# Designing a minibinder against PtsN

The target, PTS IIA-like nitrogen-regulatory protein PtsN from Gammaproteobacteria: MHAFSKILTPARTVCHVPGSSKKRLFETIARIIADDQPQMPYDEVLDNLVAREKLGSTGLGQGIAIPHCRAEHCTAPLGTLISLAQPIPFDAPDERDVDLLFVLLVPPEAHQQHLDILAEIARRLSEAAYCERLRAATDDRGLFDAAVGDTG

The starting 72-residue minibinder: NNNDDDDDDDDDDDFRRYVRALFRMFRAFIRILYDLYGDEELNDEDVEEVIPELEREFREQVIEFARERRRR

Co-folded model of the target and the binder:
Amino acid sequence: MHAFSKILTPARTVCHVPGSSKKRLFETIARIIADDQPQMPYDEVLDNLVAREKLGSTGLGQGIAIPHCRAEHCTAPLGTLISLAQPIPFDAPDERDVDLLFVLLVPPEAHQQHLDILAEIARRLSEAAYCERLRAATDDRGLFDAAVGDTG
Amino acid sequence: NNNDDDDDDDDDDDFRRYVRALFRMFRAFIRILYDLYGDEELNDEDVEEVIPELEREFREQVIEFARERRRR
Repeated sequence: MHAFSKILTPARTVCHVPGSSKKRLFETIARIIADDQPQMPYDEVLDNLVAREKLGSTGLGQGIAIPHCRAEHCTAPLGTLISLAQPIPFDAPDERDVDLLFVLLVPPEAHQQHLDILAEIARRLSEAAYCERLRAATDDRGLFDAAVGDTG
Repeated sequence: NNNDDDDDDDDDDDFRRYVRALFRMFRAFIRILYDLYGDEELNDEDVEEVIPELEREFREQVIEFARERRRR
């Protein structure tokens, strides 16, 4: 029952990222993923995330966004958790600036078994108390521990 | 005075904002579901199992929130 522990790693959990624009944020996200996943080229990750965001904001509301896409070289669902040092405009539906992002990449031929991971993400990110615990973290380790710890 | 006691509109506005935020999140997760799996031609059984469970979870959160407000 630890969906977040299955798809997050410490290397893909970064606290207090200084984000000044959506573009620079996606560049940072793509770098984090490509450095952690040698089979996933930086340019492909960046281009896929930008292409999806151009179709419409991936902001959820409540200061949260879930950038997401299929990725050709992705072999299993892959989560990346980011908190921002400053909230940024993200064209979210409630017009609230975003300070918390959960980036979800999946293989191009995803299996139905990945649907329970999405349901768990929805459950956790809809819980305001959980999101406030994530926001309270002050470093990468604390953010990772809050995301996967005690979520039993 | 008594008019202030009868003015629960601020609580109703908070409740409506909370419910609206939950349904917005629900719709966003449905969109994510179709973004990631939609062109794979989700069969009716997969959709009929996942979407109703998500809806039920969000509905239960709304109902529990309303019950807590009524007890006051």

The site is a largely hydrophobic patch formed by target Leu60, Ile66, Leu104, Val106, Leu115, Leu118 and Ile121, bordered by Arg52, His68 and Arg70. The binder lays its first helix across it, then turns through a loop into a second helix that runs along the target from Gln112 to Ser126.

Every structure and binding outcome here is predicted from a model, not measured. Each trial mutates the best design so far, called the parent, and is compared with it.

## Trial 1: p.Ala28Ser

Q: Can we make p.Ala28Ser without losing binding?

A: Yes, predicted binding holds about steady. In the binder's first helix, Ala28 only grazes target Leu60, while serine rests against it. A hydroxyl presumably has little to offer a leucine, so the closer contact brings no clear gain. The parent stays.

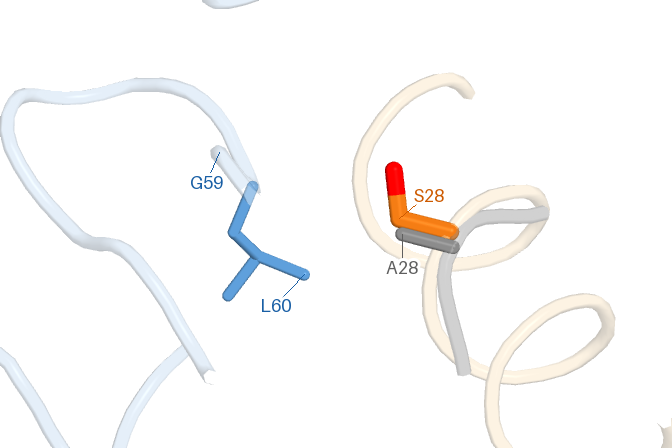
Close-up of p.Ala28Ser with target Gly59 and Leu60, showing the old side chain in gray, the new one in orange and target residues in blue. Each close-up shows one of several predicted models, with close polar atoms joined by dashes; the text goes by what most predictions agree on, which may be fewer bonds.

## Trial 2: p.Arg31Tyr

Q: Does the binder attach better after p.Arg31Tyr?

A: No, it is predicted to attach less well. Arg31, in the first helix, lies near target Arg52, so removing a positive charge might seem helpful. Yet the tyrosine variant has no reliable pose, and the old contacts do not explain the loss. We keep the parent.

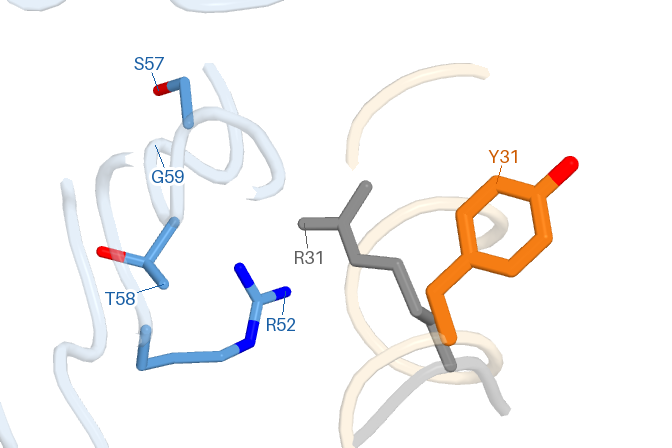
Position 31 in p.Arg31Tyr, with target Arg52, Ser57, Thr58 and Gly59.

## Trial 3: p.Glu41Asn

Q: What happens to binding in the p.Glu41Asn variant?

A: It likely goes up. Glu41, in the binder's loop, has no consistent partner, whereas asparagine lies against target Arg70. A shorter, neutral side chain may settle more easily here, even beside a positive charge. This variant becomes the parent.

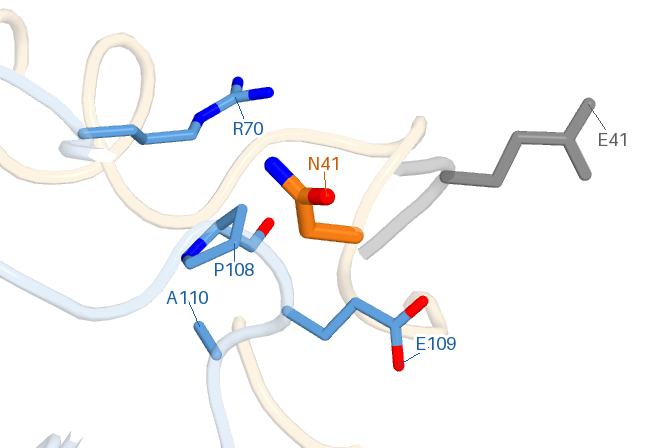
The p.Glu41Asn site with target Arg70, Pro108, Glu109 and Ala110, the old binder overlaid on the new pose.

## Trial 4: p.Arg31Lys/p.Tyr37Glu/p.Asp46Glu

Q: How should p.Arg31Lys/p.Tyr37Glu/p.Asp46Glu compare with the parent?

A: Binding is likely much impaired, and the model cannot place the variant with confidence. In this parent, Arg31 hydrogen-bonds to the backbone of target Ser57, Tyr37 covers target Ala110, His114 and Leu115, and Asp46 brushes target Gln112 and Leu115. Putting a charge on the ring's largely nonpolar seat is a plausible cause, though it is not tested alone. The parent stays.

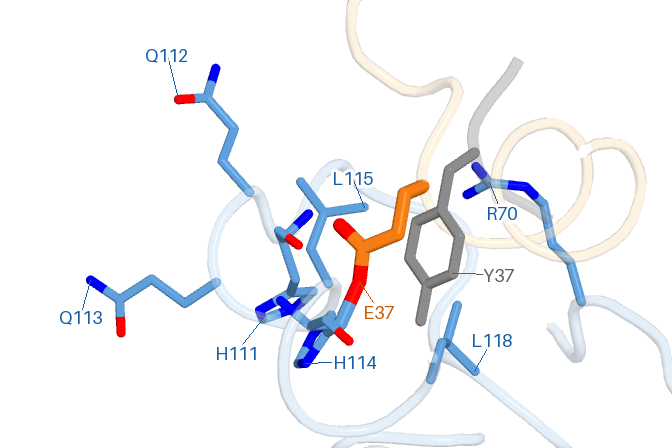
The p.Tyr37Glu site, with target Arg70, His111 through Leu115, and Leu118.

## Trial 5: p.Ile32Leu

Q: Is p.Ile32Leu safe for binding?

A: No, binding likely drops. Ile32 reaches from the first helix to target Ile66, His68 and Leu118, and with leucine the pose becomes uncertain. The two side chains are equal in size but branch differently, which suggests that shape matters here as well as hydrophobicity. Isoleucine stays.

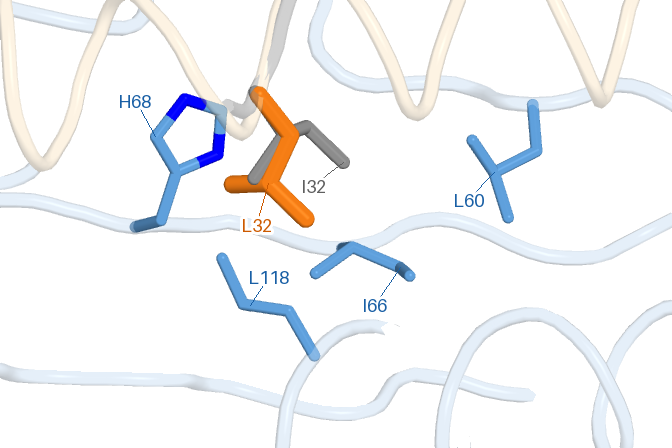
The p.Ile32Leu site among target Leu60, Ile66, His68 and Leu118.

## Trial 6: p.Arg31Tyr/p.Leu36Gln/p.Glu53His

Q: Does p.Arg31Tyr/p.Leu36Gln/p.Glu53His help the binder attach?

A: No, predicted attachment is far weaker, with no dependable pose. Binder Leu36 normally nestles against target His68, Cys69, Leu104 and Val106, a setting that may suit a polar amide poorly. However, tyrosine at 31 is already unfavorable alone, and Glu53, which skims target Ala119, changes too, so the blame cannot be divided. We keep the parent.

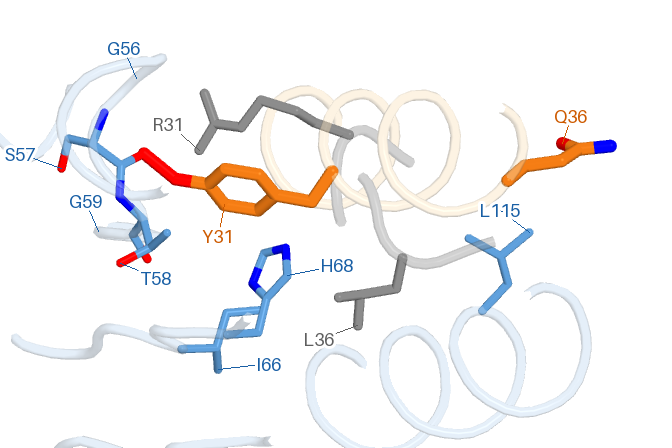
Mutations p.Arg31Tyr/p.Leu36Gln, with target Gly56 through Gly59, Ile66, His68 and Leu115.

## Trial 7: p.Glu40Thr

Q: What does p.Glu40Thr do to binding?

A: It likely goes up a great deal. Glu40 has no lasting contact, but threonine sits against target Arg70 and Ala110. Its neighbors engage too: binder Asn41 meets target Ala110 and hydrogen-bonds to its backbone, and binder Leu42 reaches target His111. Binder Glu49 loses a hydrogen bond to target Gln112. The compact threonine seems to help seat the whole loop, and this variant is the new parent.

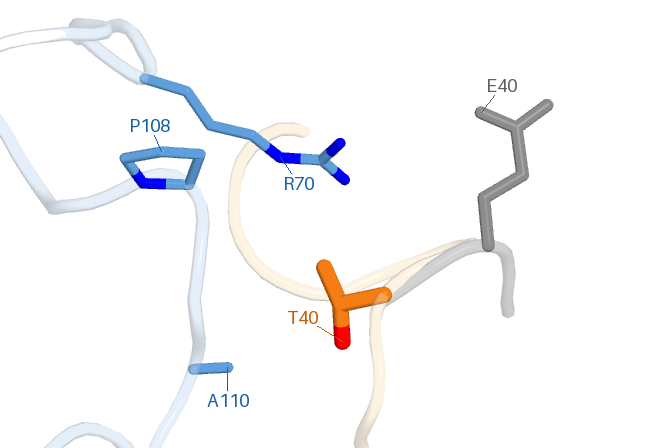
The p.Glu40Thr site beside target Arg70, Pro108 and Ala110.

## Trial 8: p.Asp35Tyr/p.Leu36Phe/p.Phe58Leu

Q: What outcome do we expect from p.Asp35Tyr/p.Leu36Phe/p.Phe58Leu?

A: Binding is likely far below the parent's, and no trustworthy pose emerges. Binder Asp35 forms a salt bridge with target Arg52 and a hydrogen bond with target His68, and tyrosine cannot supply that charge. Phenylalanine may crowd the Leu36 pocket, while position 58 gives up the ring lying on target Ala122 and Ser126. Any of these could contribute, and none is kept.

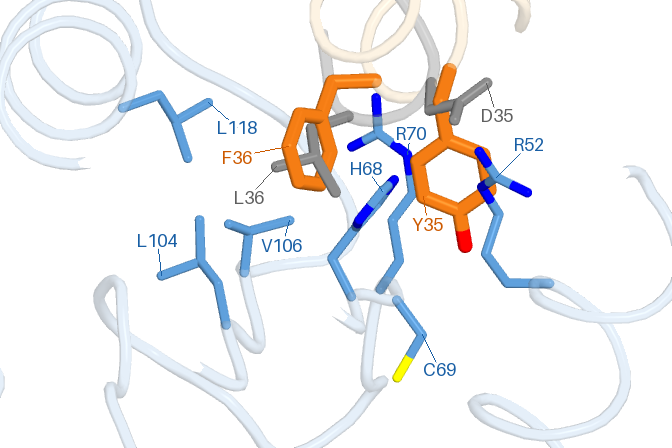
Mutations p.Asp35Tyr/p.Leu36Phe, with target Arg52, His68, Cys69, Arg70, Leu104, Val106 and Leu118.

## Trial 9: p.Leu36Lys/p.Leu42Val/p.Asp46Asn

Q: Can we introduce p.Leu36Lys/p.Leu42Val/p.Asp46Asn and keep binding?

A: No, binding likely drops sharply, and the binder's placement is uncertain. Lysine would bring a positive charge into the Leu36 pocket, next to target Arg70. Valine shortens binder Leu42, which lies on target Ala110, His111 and Leu115, while Asp46 has only glancing contacts to lose. We may suspect the two leucine replacements, but neither is isolated. The parent stays.

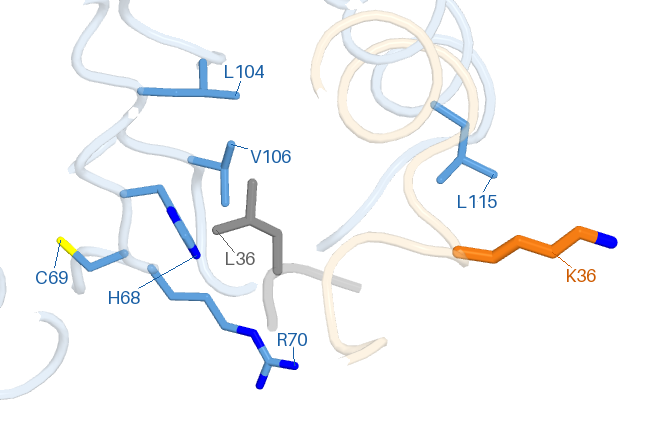
The p.Leu36Lys variant overlaid on the earlier pose, with target His68, Cys69, Arg70, Leu104, Val106 and Leu115.

## Trial 10: p.Arg31Met

Q: Is attachment any better with p.Arg31Met?

A: No, the binder is predicted to attach much less well and has no convincing pose. Like tyrosine, methionine removes the positive charge near target Arg52. Arginine may offer something both lack, such as the hydrogen bond to target Ser57 seen in an earlier parent, but its present contacts leave the result unexplained. Arg31 stays.

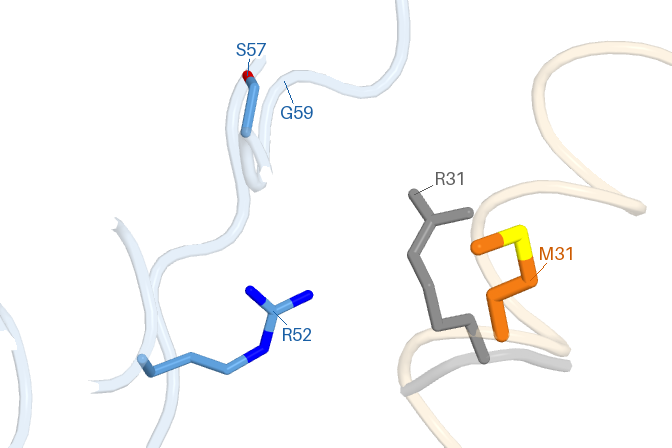
Position 31 in p.Arg31Met, with target Arg52, Ser57 and Gly59.

## Trial 11: p.Leu33Tyr/p.Leu42Gln/p.Glu57Arg

Q: Where does binding go with p.Leu33Tyr/p.Leu42Gln/p.Glu57Arg?

A: It likely goes far down, and the pose shifts. Binder Leu33 rests on target Leu118, whereas tyrosine only skims that residue, Ala110 and Leu115. Gln42 loses the leucine's contacts. Position 57 leaves target Arg123, and its arginine meets target Leu115 and forms a salt bridge with Asp116.

Elsewhere, binder Met25 gains target Ala122 and Leu125 and binder Tyr37 gains target Arg70, but binder Ala21 and Arg24 let go of target Gln62, Pro93 and Asp94. The new contacts apparently cannot repay the lost packing. We keep the parent.

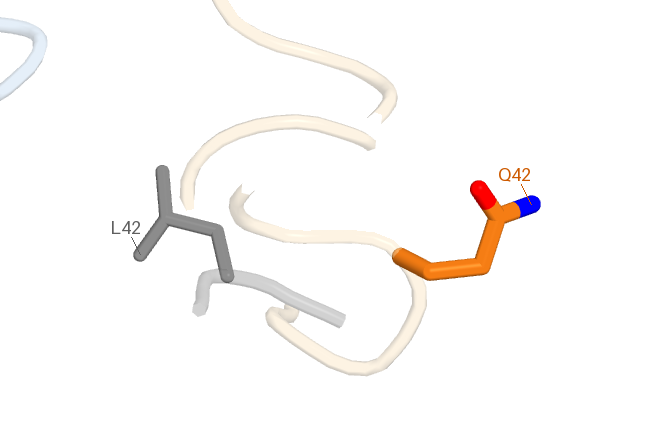
The p.Leu42Gln site, with the old binder overlaid on the new pose and no target residue near enough to draw.

## Trial 12: p.Asn41Tyr/p.Val47Ile/p.Gln61Glu

Q: How is p.Asn41Tyr/p.Val47Ile/p.Gln61Glu expected to fare against the parent?

A: Binding is likely much impaired, with no reliable pose. A bulky ring replaces binder Asn41, which hydrogen-bonds to the backbone of target Ala110. Binder Val47, lightly touching target Leu115, grows larger, and position 61 becomes negative beside target Glu127. Both a disturbed loop and charge repulsion are plausible, but this trial cannot separate them. The parent stays.

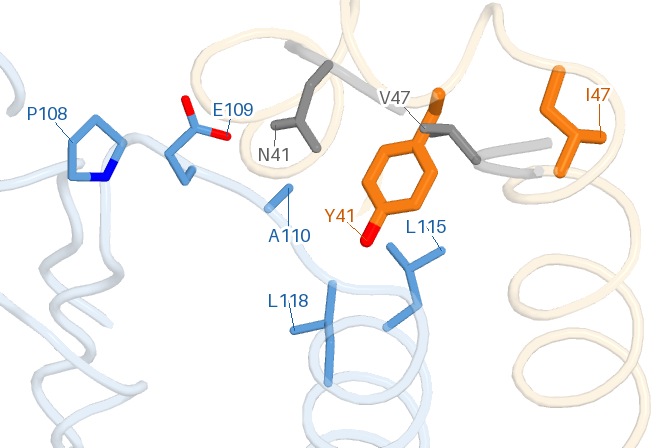
The p.Asn41Tyr/p.Val47Ile variant overlaid on the earlier pose, with target Pro108, Glu109, Ala110, Leu115 and Leu118.

## Trial 13: p.Tyr37Phe/p.Glu57Ile/p.Gln61Arg

Q: Can we make p.Tyr37Phe/p.Glu57Ile/p.Gln61Arg without giving up binding?

A: Yes, predicted binding improves greatly. Phe37 keeps tyrosine's contacts with target Ala110, His114 and Leu115, so the hydroxyl looks dispensable. In the second helix, Ile57 spreads over target Ala119, Ala122 and Arg123, where glutamate meets only Arg123, although binder Leu54 loses target Ala119.

Where glutamine simply lies against target Glu127, Arg61 forms a salt bridge with it and hydrogen-bonds to target Ser126 and the Arg123 backbone. Broader packing and complementary charge may both help, but the credit belongs to the set. All three enter the parent.

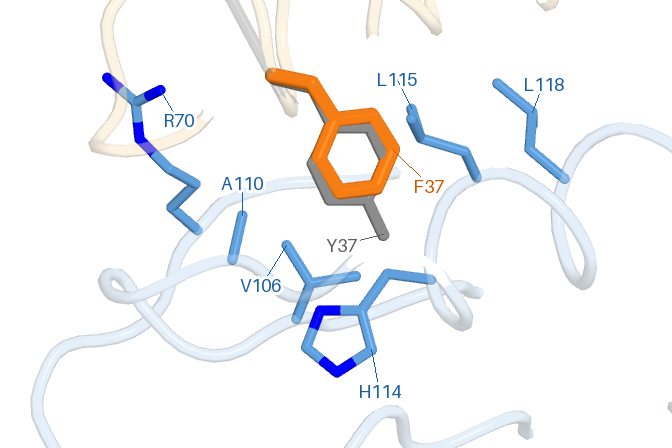
The p.Tyr37Phe site, with target Arg70, Val106, Ala110, His114, Leu115 and Leu118.

## Trial 14: p.Arg24Asn

Q: Does the binder hold on better after p.Arg24Asn?

A: No, it is predicted to attach about as before. Arg24, in the first helix, lies against target Pro93 and Asp94, and the shorter asparagine keeps only Pro93. The Asp94 contact seems to contribute little despite the opposite charges. The parent is unchanged.

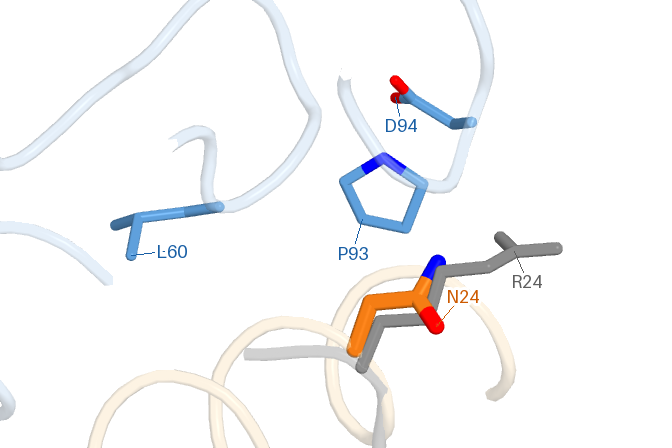
The p.Arg24Asn site near target Leu60, Pro93 and Asp94.

## Trial 15: p.Ala28Phe/p.Gly38Leu/p.Asp39Trp

Q: What happens to binding with p.Ala28Phe/p.Gly38Leu/p.Asp39Trp?

A: It likely falls steeply, and the model finds no secure pose. Binder Ala28 now sits against target Leu60, where serine is tolerated but a ring may not fit. Gly38 and Asp39 brush target Arg70 as the loop begins, and replacing glycine could strain that turn. All three mutations add bulk, so crowding is a reasonable guess. None is kept.

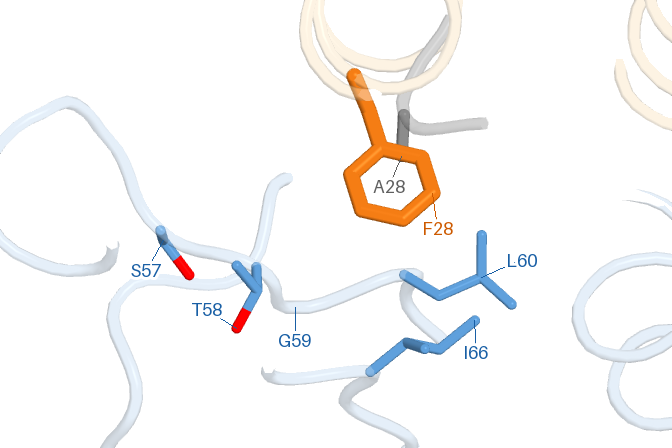
The p.Ala28Phe site, with target Ser57 through Leu60 and Ile66.

## Trial 16: p.Leu22Met/p.Asp39Gly/p.Asp46Gln

Q: What is the expected outcome of p.Leu22Met/p.Asp39Gly/p.Asp46Gln relative to the parent?

A: Binding is likely improved, though the contacts do not show why. Binder position 22 has no regular target partner before or after, Gly39 gives up a faint contact with target Arg70, and Gln46 grazes target Gln112 and Leu115 just as aspartate does. Added loop flexibility or the removal of two negative charges might help. The three are carried forward together.

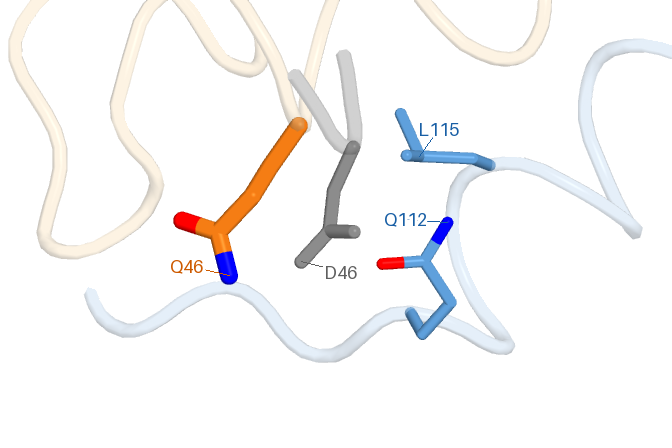
The p.Asp46Gln site beside target Gln112 and Leu115.

## Trial 17: p.Phe58Met

Q: Can we use p.Phe58Met without sacrificing binding?

A: Yes, predicted binding stays about level. Phe58, in the second helix, covers target Ala122 and Ser126, while methionine keeps only Ser126. A flexible hydrophobic side chain apparently serves about as well as a ring here. With no clear gain, the parent stays.

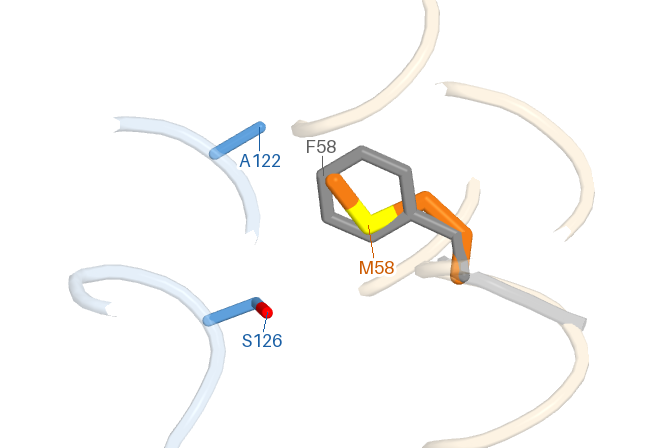
The p.Phe58Met site beside target Ala122 and Ser126.

## Trial 18: p.Arg24Asn

Q: Does p.Arg24Asn make the current parent attach better?

A: No, predicted attachment is about the same, as in trial 14. Asparagine again retains target Pro93 and loses Asp94, supporting the inference that this contact matters little. Arg24 stays.

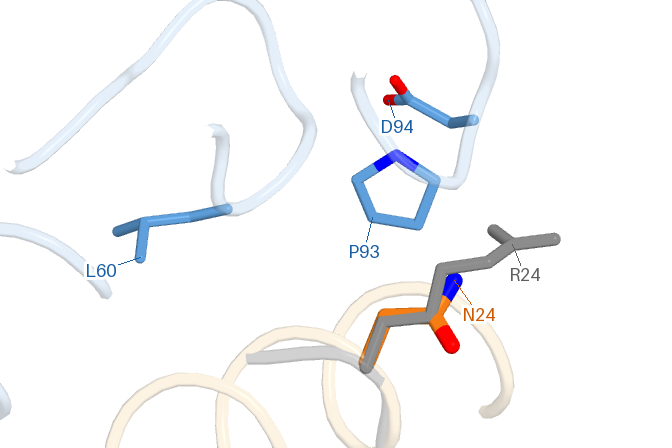
Position 24 in p.Arg24Asn, with target Leu60, Pro93 and Asp94.

## The resulting design

The best design is the parent from trial 16: NNNDDDDDDDDDDDFRRYVRAMFRMFRAFIRILYDLFGGTNLNDEQVEEVIPELERIFRERVIEFARERRRR

It carries p.Leu22Met/p.Tyr37Phe/p.Asp39Gly/p.Glu40Thr/p.Glu41Asn/p.Asp46Gln/p.Glu57Ile/p.Gln61Arg. Its modelled interface is confident, and it is predicted to bind far better than the starting design.

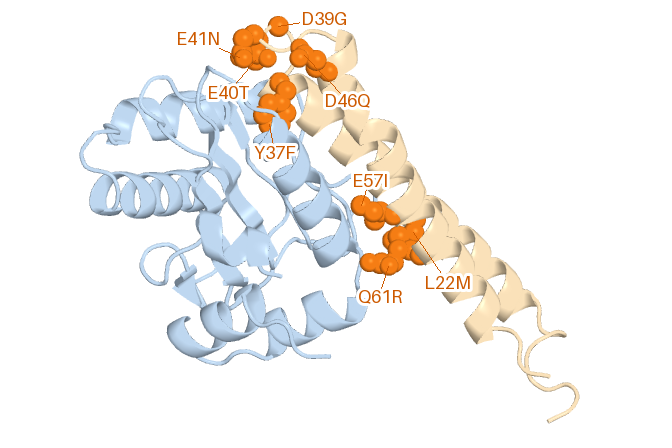
The whole final complex, with the target in pale blue, the binder in pale orange and side chains that differ from the start as orange spheres.

## What PtsN wants from a binder

The predictions favor a closely fitted hydrophobic face on the binder's first helix. Phe29, Ile32 and Leu33 gather around target Leu118, Leu36 sits by target Leu104 and Val106, and an aromatic ring at 37 covers target Leu115. Beside them, binder Asp35 pairs with target Arg52 and His68, and arginine is preferred at 31 despite the neighboring positive charge.

In the binder's loop, they favor compact, neutral Thr40 and Asn41 against target Ala110, the two gains traced to single mutations, with Leu42 alongside. In the second helix, they favor hydrophobic Ile57 over target Ala119 and Ala122 and positive Arg61 facing target Glu127, introduced together with Phe37. Binder positions 24, 28 and 58 tolerate asparagine, serine and methionine, respectively.

The predictions argue against leucine at binder position 32 and tyrosine or methionine at 31. On the weaker evidence of combined mutations, they also discourage replacing Asp35, Leu36 or Leu42, placing a negative charge at 37 or 61, and adding bulk at 28, 33, 38, 39 or 41.